# Reshaping a Nanobody Against a RelE/ParE Family Toxin

A lone tyrosine projects from a strand into an otherwise largely helical binding site on the target, a type II toxin-antitoxin system RelE/ParE family toxin from Eubacteriales. The binder was a nanobody of 116 residues. All structures and binding effects described here were computed, not measured in a laboratory.

Target sequence: MKLRYTPEARADVREMLEYIRETLKNPLAANRIAARLLESCSRLKDQPLMGATLAEKVGRETDLRYLISGKHIVFYRVEDDAVSVIRILDGRTNYMRVLFHEQN

Starting nanobody: EVQLVESGGGLVQAGGSLGLSCSASGLSSSNYLMGWYRQAPGKQREFVARITVDGITYYADTVKGRFTISRDNAKNTVYLQMNSLKPEDTAVYYCSSQAWFEDEYWGQGTLVTVSS

A model of the two together, with the target as the first chain:
């Protein structure tokens, strides 16, 4: 299967690595985390169903799945010809608000 | 342009060993995930091994304990040492590379034949 990234997922990766490299002053950790996330996402090409269903976790209708990679969560969707990575978010944050764009 | 060239394939008896290498060019700027896949006649290409730029390795269950992936970043080369070979390891072995937001690149393959 092909692997695609949404514009939001691309920005998530860029901002995360920039923060670790520039704000935390830790380019070695940024490089290591980039490598581990890349390998985690690459596994989805071979095993697209290896992540858990998000619907079960949050009890609402969604076709998203998620995979944990270190401190980060890869949110993705399995499509007919591709795995589409939707977001890559820090698991210690309020990622549900970001992911679902909650408004009243 | 990224180019990957595999070498080291050949005929070997069951129980034997064989070392593959893959030379890469055009990888000058990226944190690249390097790997080996294989395809037996009439089967889909399957994952064999992957290695991160900082040396963390991952293996398919069918080769774990028998195969070892390694890399030399100074030479832009990835290696696959194959021990305790079985006839079911017979396949064309492909080197691959992947970086963030780039297409996956593939070599042309090298044939490994394991005879009983």
């Amino acid at each position: 299967m092909k692997l695609r990234y949404t514009p939001e997922a691309r920005a998530d990766v860029r901002e995360m690595l920039e923060y670790i490299r520039e704000t935390l002053k830790n380019p070695l950790a940024a490089n290591r985390i980039a490598a581990r996330l890349l390998e985690s996402c690459s596994r989805l090409k071979d095993q697209p169903l290896m992540g858990a269903t998000l619907a079960e976790k949050v009890g609402r209708e969604t076709d998203l799945r998620y995979l944990i990679s270190g401190k980060h969560i890869v949110f993705y969707r399995v499509e007919d010809d591709a795995v589409s990575v939707i977001r890559i978010l820090d698991g210690r944050t309020n990622y549900m608000r970001v992911l679902f764009h909650e408004q009243n | 342009e990224v180019q990957l060239v595999e070498s080291g394939g050949g005929l070997v008896q069951a129980g034997g060993s064989l070392g593959l290498s893959c030379s890469a060019s055009g990888l000058s700027s990226s944190n690249y995930l390097m790997g080996w896949y294989r395809q037996a006649p009439g089967k889909q290409r399957e994952f064999v091994a992957r290695i991160t730029v900082d040396g963390i390795t991952y293996y398919a269950d069918t080769v774990k304990g028998r195969f070892t992936i390694s890399r030399d970043n100074a030479k832009n080369t990835v290696y696959l040492q194959m021990n305790s070979l079985k006839p079911e390891d017979t396949a064309v072995y492909y080197c691959s590379s992947q970086a963030w937001f780039e297409d996956e690149y593939w070599g042309q393959g090298t044939l490994v034949t394991v005879s009983s």

Residues are numbered sequentially along each chain, not by an antibody scheme. Each mutant carried one or more swaps in the nanobody and was compared with the template, the best design up to that point.

## 1. Leu33→Asn and Thr52→Trp

Leu33, in the CDR1 loop, lay against target Leu38 and Glu39, while Thr52 in CDR2 touched target Ala35. Owing to these swaps, the predicted complex weakened greatly, and the template was retained. The mutant could not be placed reliably, so its contacts offered no explanation. Plausibly, asparagine was too polar or tryptophan too bulky for this helix face.

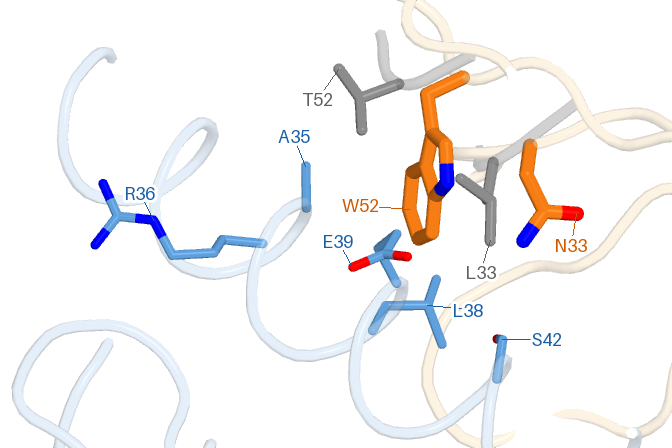
Leu33→Asn and Thr52→Trp, with old side chains in gray, new ones in orange, and target residues including Ala35, Leu38 and Glu39 in blue. Each close-up shows one of several predicted models, with close polar atoms joined by dashes; some don't hold up in repeat predictions, and the text doesn't count them.

## 2. Ile56→Val

Ile56 in CDR2 rested on target Arg36. In a word, the predicted effect of shortening it was neutral, and the template stood. Valine still reached Arg36, suggesting that the extra carbon mattered little. Elsewhere, binder Gln98 lost its hydrogen bond to target Lys45.

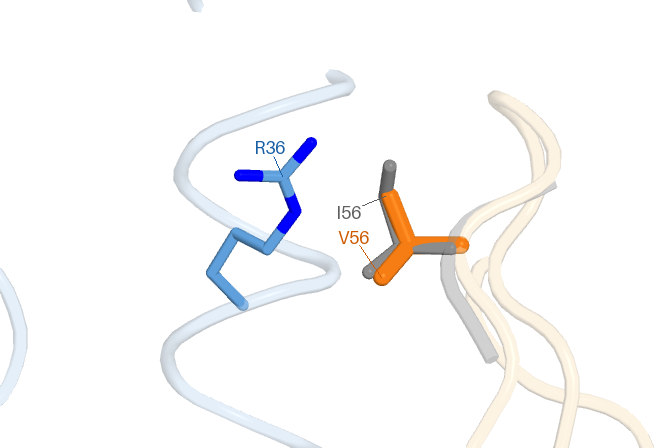
Ile56→Val beside target Arg36.

## 3. Trp100→Asp

Trp100 in CDR3 covered a hydrophobic patch of target Tyr5, Val13, Leu37, Leu38, Cys41 and Ile88, and hydrogen-bonded to the backbone of target Ala34. For the binder carrying aspartate, predicted association was favored over the template, and this mutant replaced it.

Asp100 only grazed target Leu38, but other residues adjusted. Binder Tyr32 gained a hydrogen bond to target Arg21 and contacts with Asn31 and Ala34. Binder Phe101 left target Arg10 and now covered much of the patch, while binder Gln98 lost its bond to target Lys45. The benefit probably came from this rearrangement more than from aspartate itself.

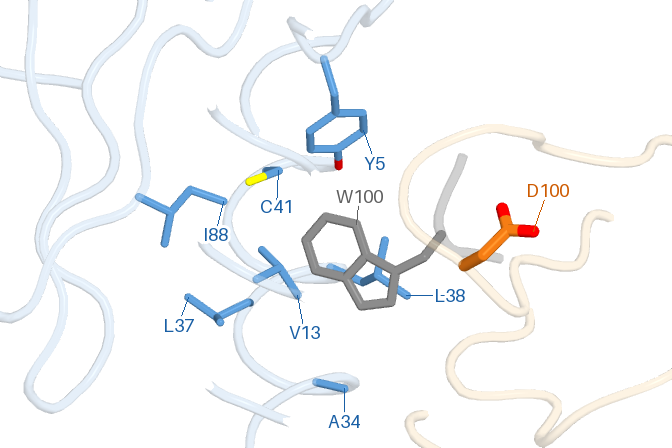
Trp100→Asp among target Tyr5, Val13, Leu37, Leu38 and Ile88.

## 4. Asp54→Gly and Glu102→Gln

Asp54 in CDR2 touched target Arg32, and Glu102 in CDR3 formed a salt bridge with target Arg10. Against the template, the prediction was worse, and neither swap was kept. Glycine made no lasting contact, while glutamine touched Arg10 without the charge pairing. Removing acids near two arginines was the likely cost, although their shares could not be separated.

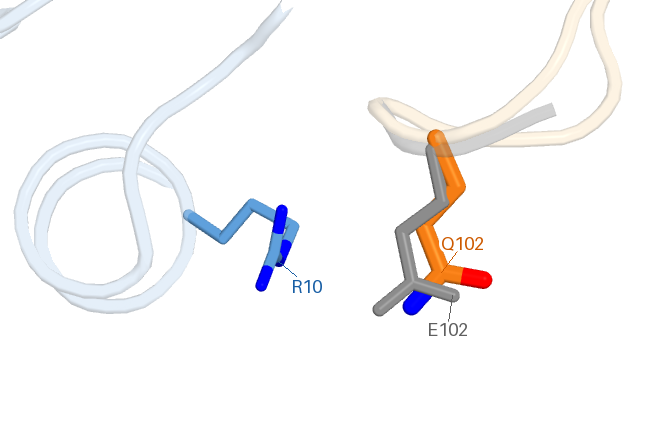
Glu102→Gln beside target Arg10.

## 5. Leu33→Met and Phe101→Leu

Leu33 contacted target Leu38 and Glu39, while Phe101 spanned target Tyr5, Val13, Ala34, Leu37 and Leu38. The pair amounted to a large loss for predicted binding and was dropped.

Methionine preserved both contacts, but Leu101 reached only target Val13 and Leu38. The salt bridge of binder Glu102 also moved from target Arg10 to Arg14. Poorer coverage of the patch seemed the simplest explanation, though methionine may have contributed.

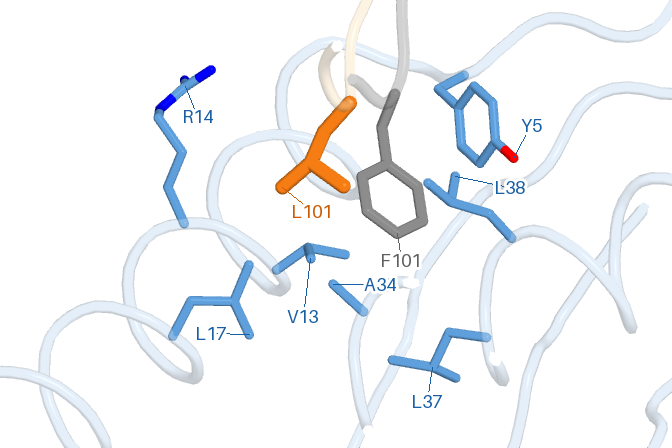
Phe101→Leu near target Tyr5, Val13, Leu37 and Leu38.

## 6. Phe101→Glu and Glu104→Tyr

Phe101 occupied the hydrophobic patch, and Glu104, also in CDR3, paired with target Lys45. The complex bearing these swaps was predicted to be far looser than that of the template, which stayed. No dependable binding geometry emerged. On chemical grounds, putting a charge against nonpolar residues and removing a salt bridge could both have hurt.

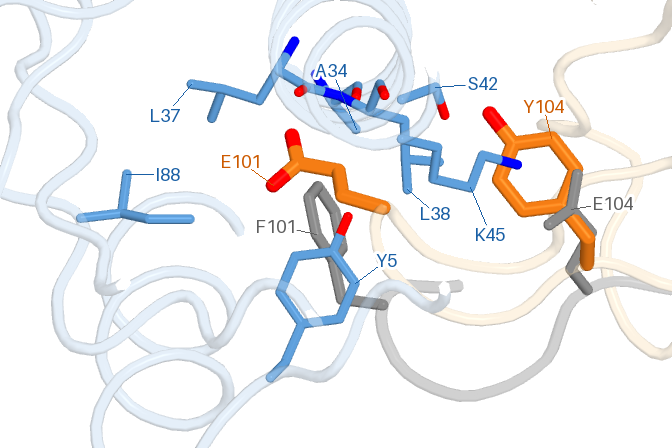
Phe101→Glu and Glu104→Tyr, overlaid on the template's pose, near target Tyr5, Leu38 and Lys45.

## 7. Gln98→Ile

Gln98 in CDR3 leaned on target Leu38 and, in this template, hydrogen-bonded to target Ser42. Owing to the swap, the modelled complex weakened, so glutamine remained. Isoleucine kept the Leu38 contact, but its side chain cannot form hydrogen bonds, suggesting that a polar group was useful here.

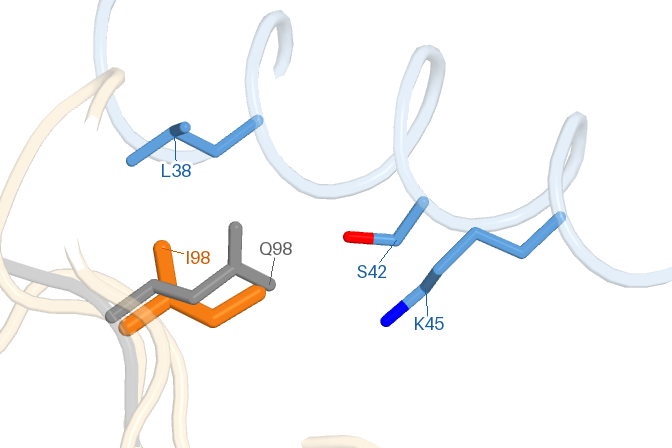
Gln98→Ile near target Leu38, Ser42 and Lys45.

## 8. Asp54→Tyr and Phe101→Val

Asp54 adjoined target Arg32, and Phe101 lay across the patch. In brief, predicted binding was far worse, and the template held. Tyr54 touched target Asn31 and Arg32, and binder Tyr32 gained a hydrogen bond to that asparagine. Val101 picked up target Arg10 but lost Ala34 and Leu37. Valine was probably too short, although its effect was not isolated.

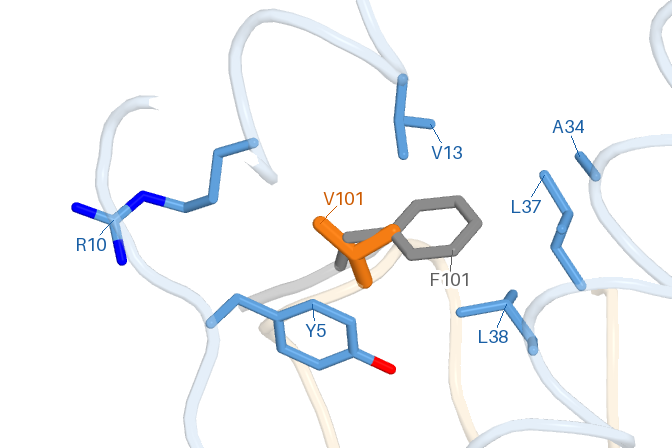
Phe101→Val near target Tyr5, Arg10, Ala34 and Leu37.

## 9. Tyr32→Leu and Tyr58→Arg

Tyr32 in CDR1 hydrogen-bonded to target Arg21 and touched target Asn31, Ala34, Ala35 and Leu38. Tyr58 in CDR2 rested on target Glu39. For the binder carrying both swaps, computed association was favored, making it the new template.

Leucine preserved the packing without the hydrogen bond. Arg58 formed a salt bridge with target Glu39, against which binder Arg50 and Thr52 now also packed. This fuller engagement may have outweighed repulsion between Arg58 and the nearby target Arg43, but neither swap was tested alone.

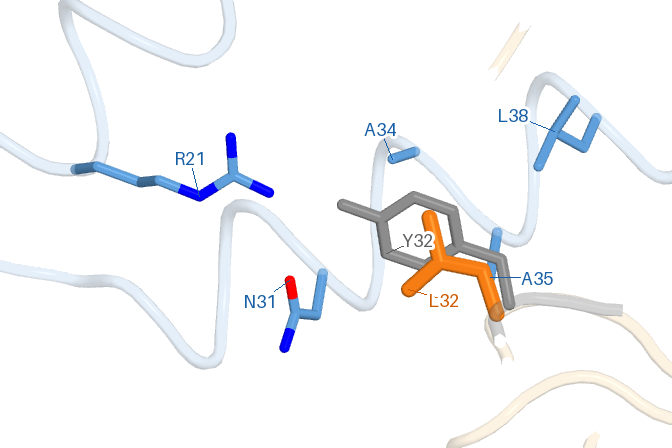
Tyr32→Leu near target Arg21, Asn31, Ala34, Ala35 and Leu38.

## 10. Asn31→Ile, Met34→Trp and Val53→Ile

In this template, binder Asn31 and Met34 in CDR1 had no persistent target contacts, while Val53 in CDR2 touched the target's own Asn31. Set against the template, the mutant was predicted to bind better, and all three swaps were carried forward. Ile53 touched the same asparagine and the other two still lacked stable partners, so the contacts did not explain the gain.

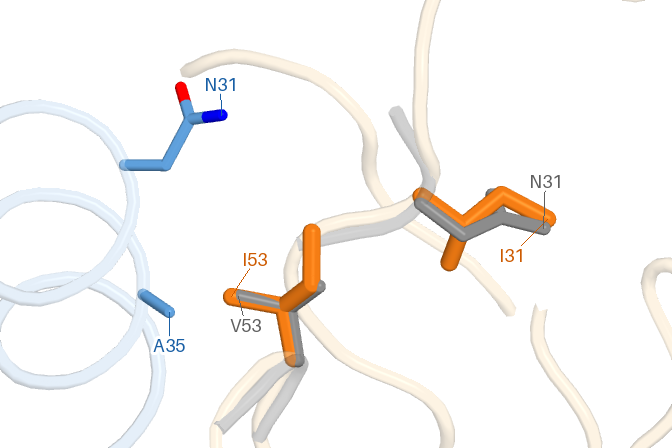
Binder Val53→Ile and Asn31→Ile near target Asn31 and Ala35.

## 11. Asp54→Gln, Arg58→Tyr and Glu102→Trp

Asp54, Arg58 and Glu102 now formed salt bridges with target Arg36, Glu39 and Arg10, respectively. Replacing them was a heavy loss for predicted binding, and the mutant was set aside.

All three bridges vanished, as did a hydrogen bond from binder framework Tyr37 to target Lys45. Trp102 lay against target Tyr5, Arg10 and Val13, but that added packing apparently could not repay the lost charge pairs.

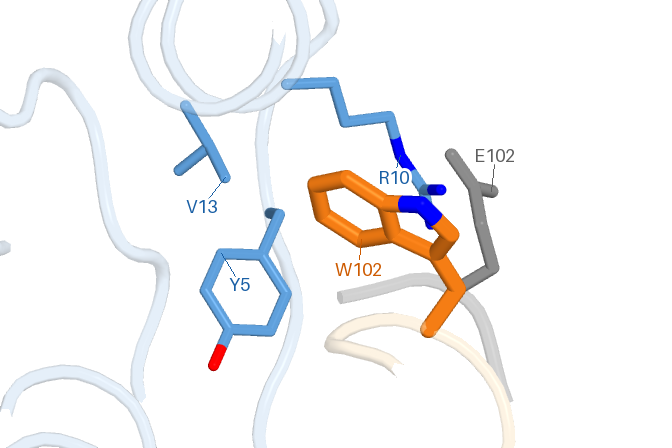
Glu102→Trp beside target Tyr5, Arg10 and Val13.

## 12. Leu33→Phe

Leu33 still sat against target Leu38 and Glu39. The complex bearing phenylalanine was expected to be much looser than the template's, so leucine stayed. The ring touched target Leu38 and Ser42 but not Glu39, and binder Arg58 also lost its packing against that glutamate. This single swap suggested that shape mattered here beyond hydrophobicity alone.

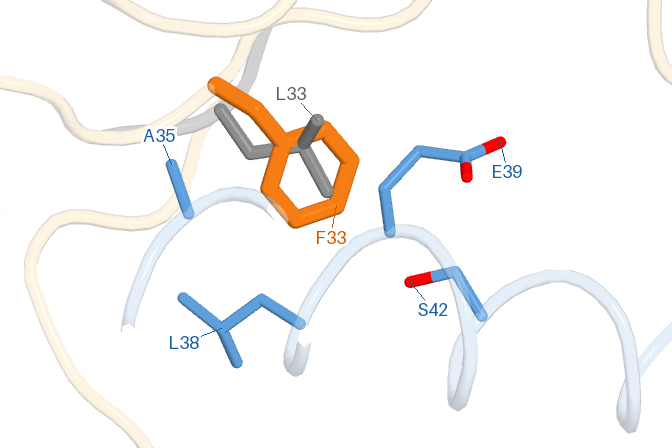
Leu33→Phe near target Leu38, Glu39 and Ser42.

## 13. Leu33→Tyr, Arg58→Gly and Glu102→Arg

Leu33 and Arg58 both met target Glu39, while Glu102 paired with target Arg10. Owing to the three swaps, the predicted complex weakened sharply, and none was kept.

Tyr33 added a hydrogen bond to target Ser42, but Gly58 lost contact. Arg102 now faced target Arg10, and binder Arg50 lay close to target Arg43. Lost salt bridges and repulsion between positive charges probably contributed, as might the ring at position 33.

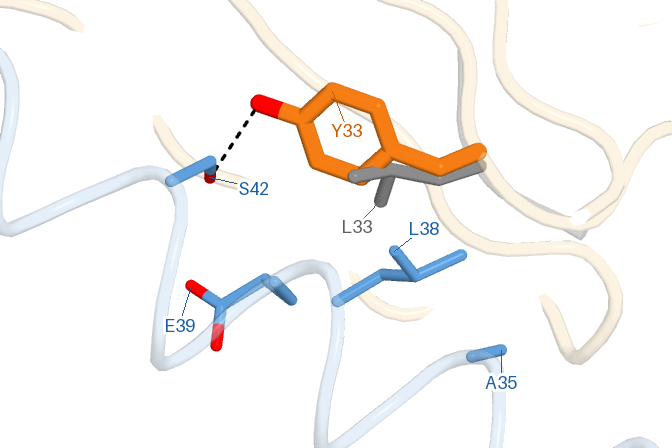
Leu33→Tyr near target Leu38, Glu39 and Ser42.

## 14. Thr52→Ser, Phe101→Met and Glu102→Leu

Thr52 touched target Ala35 and Glu39, Phe101 covered the patch, and Glu102 bridged to target Arg10. The prediction, in short, was far worse, leaving the template unchanged. Serine merely brushed Ala35, methionine missed target Ala34 and Leu37, and leucine met Arg10 without a complementary charge. Each swap gave something up, so the cost may have been shared.

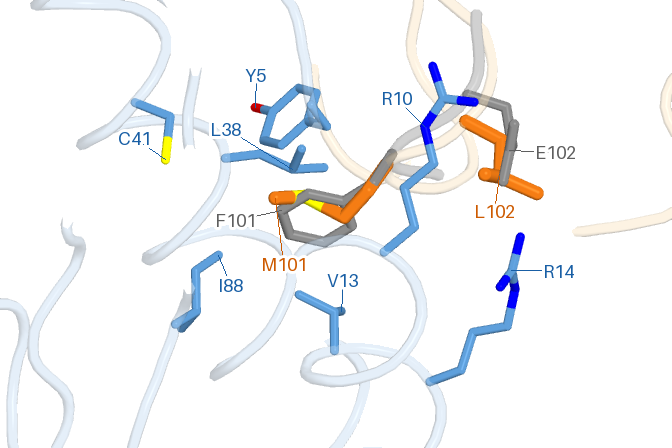
Phe101→Met and Glu102→Leu near target Tyr5, Arg10, Val13 and Leu38.

## 15. Phe101→Asn

Phe101 contacted target Tyr5, Val13, Ala34, Leu37 and Leu38. For the binder carrying asparagine, predicted association was strongly disfavored, and phenylalanine was retained. Only the Val13 contact survived, and binder Glu102 lost its bridge to target Arg10. The ring therefore appeared both to cover the patch and to help position its neighbor.

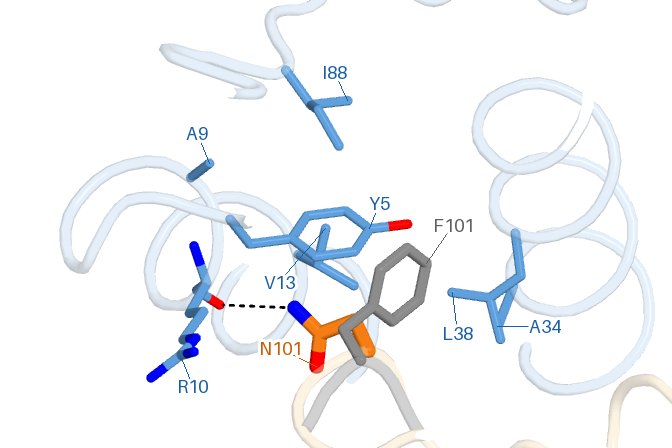
Phe101→Asn near target Tyr5, Arg10, Val13 and Leu38.

## 16. Arg50→Asp, Phe101→Trp and Glu104→Thr

Arg50 in CDR2 paired with target Glu39 and touched Ser42, Phe101 lay on the patch, and Glu104 paired with target Lys45. Relative to the template, computed binding was far worse, and the swaps were discarded.

Tryptophan extended to target Cys41 and Ile88 but lost Ala34. Asp50 put a negative charge beside target Glu39, and Thr104 had no stable partner. The electrostatic changes could account for the decline, leaving tryptophan's own effect unresolved.

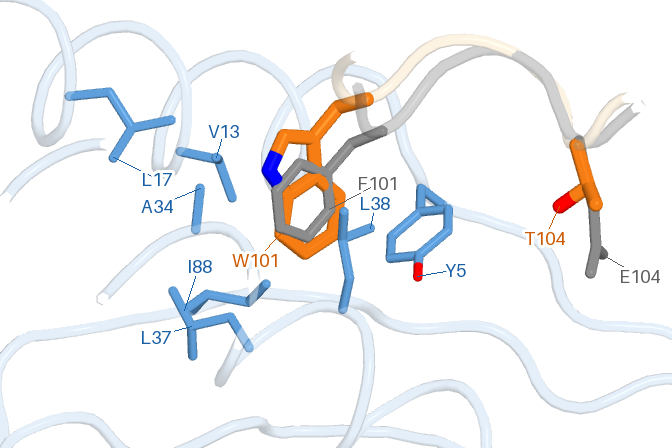
Phe101→Trp and Glu104→Thr, with target Tyr5, Val13, Leu37, Leu38 and Ile88.

## What the target wants from a binder

The best design was mutant 10, predicted to bind far better than the starting nanobody and modelled with a confident interface. It carried Asn31→Ile, Tyr32→Leu, Met34→Trp, Val53→Ile, Tyr58→Arg and Trp100→Asp.

Final nanobody: EVQLVESGGGLVQAGGSLGLSCSASGLSSSILLWGWYRQAPGKQREFVARITIDGITRYADTVKGRFTISRDNAKNTVYLQMNSLKPEDTAVYYCSSQADFEDEYWGQGTLVTVSS

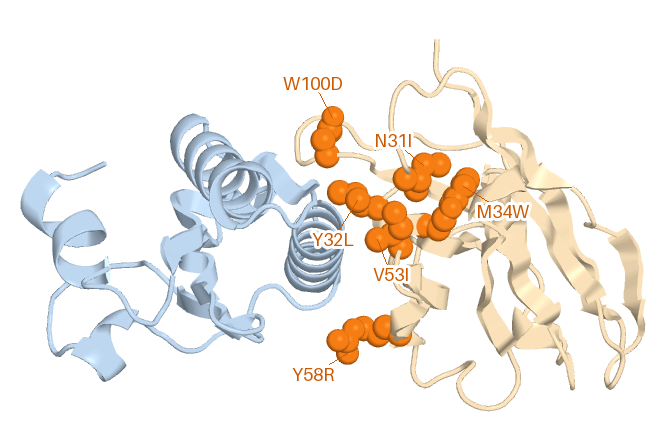
The final complex, with the target in pale blue, the binder in pale orange, and side chains that differ from the start as orange spheres.

The predictions favored a closely fitted nonpolar center: binder Phe101 on the patch around target Tyr5, with binder Leu32 and Leu33 against the helix bearing target Leu38. Aspartate was preferred to tryptophan at binder position 100, and glutamine to isoleucine at 98.

Around that center they favored complementary charges, although this evidence came from combined swaps. Binder Arg50 and Arg58 paired with target Glu39, while binder Asp54, Glu102 and Glu104 paired with target Arg36, Arg10 and Lys45, respectively. The changes to avoid, by these predictions, were smaller or polar side chains at binder position 101, aromatic rings at 33, and removal or reversal of those surrounding charges.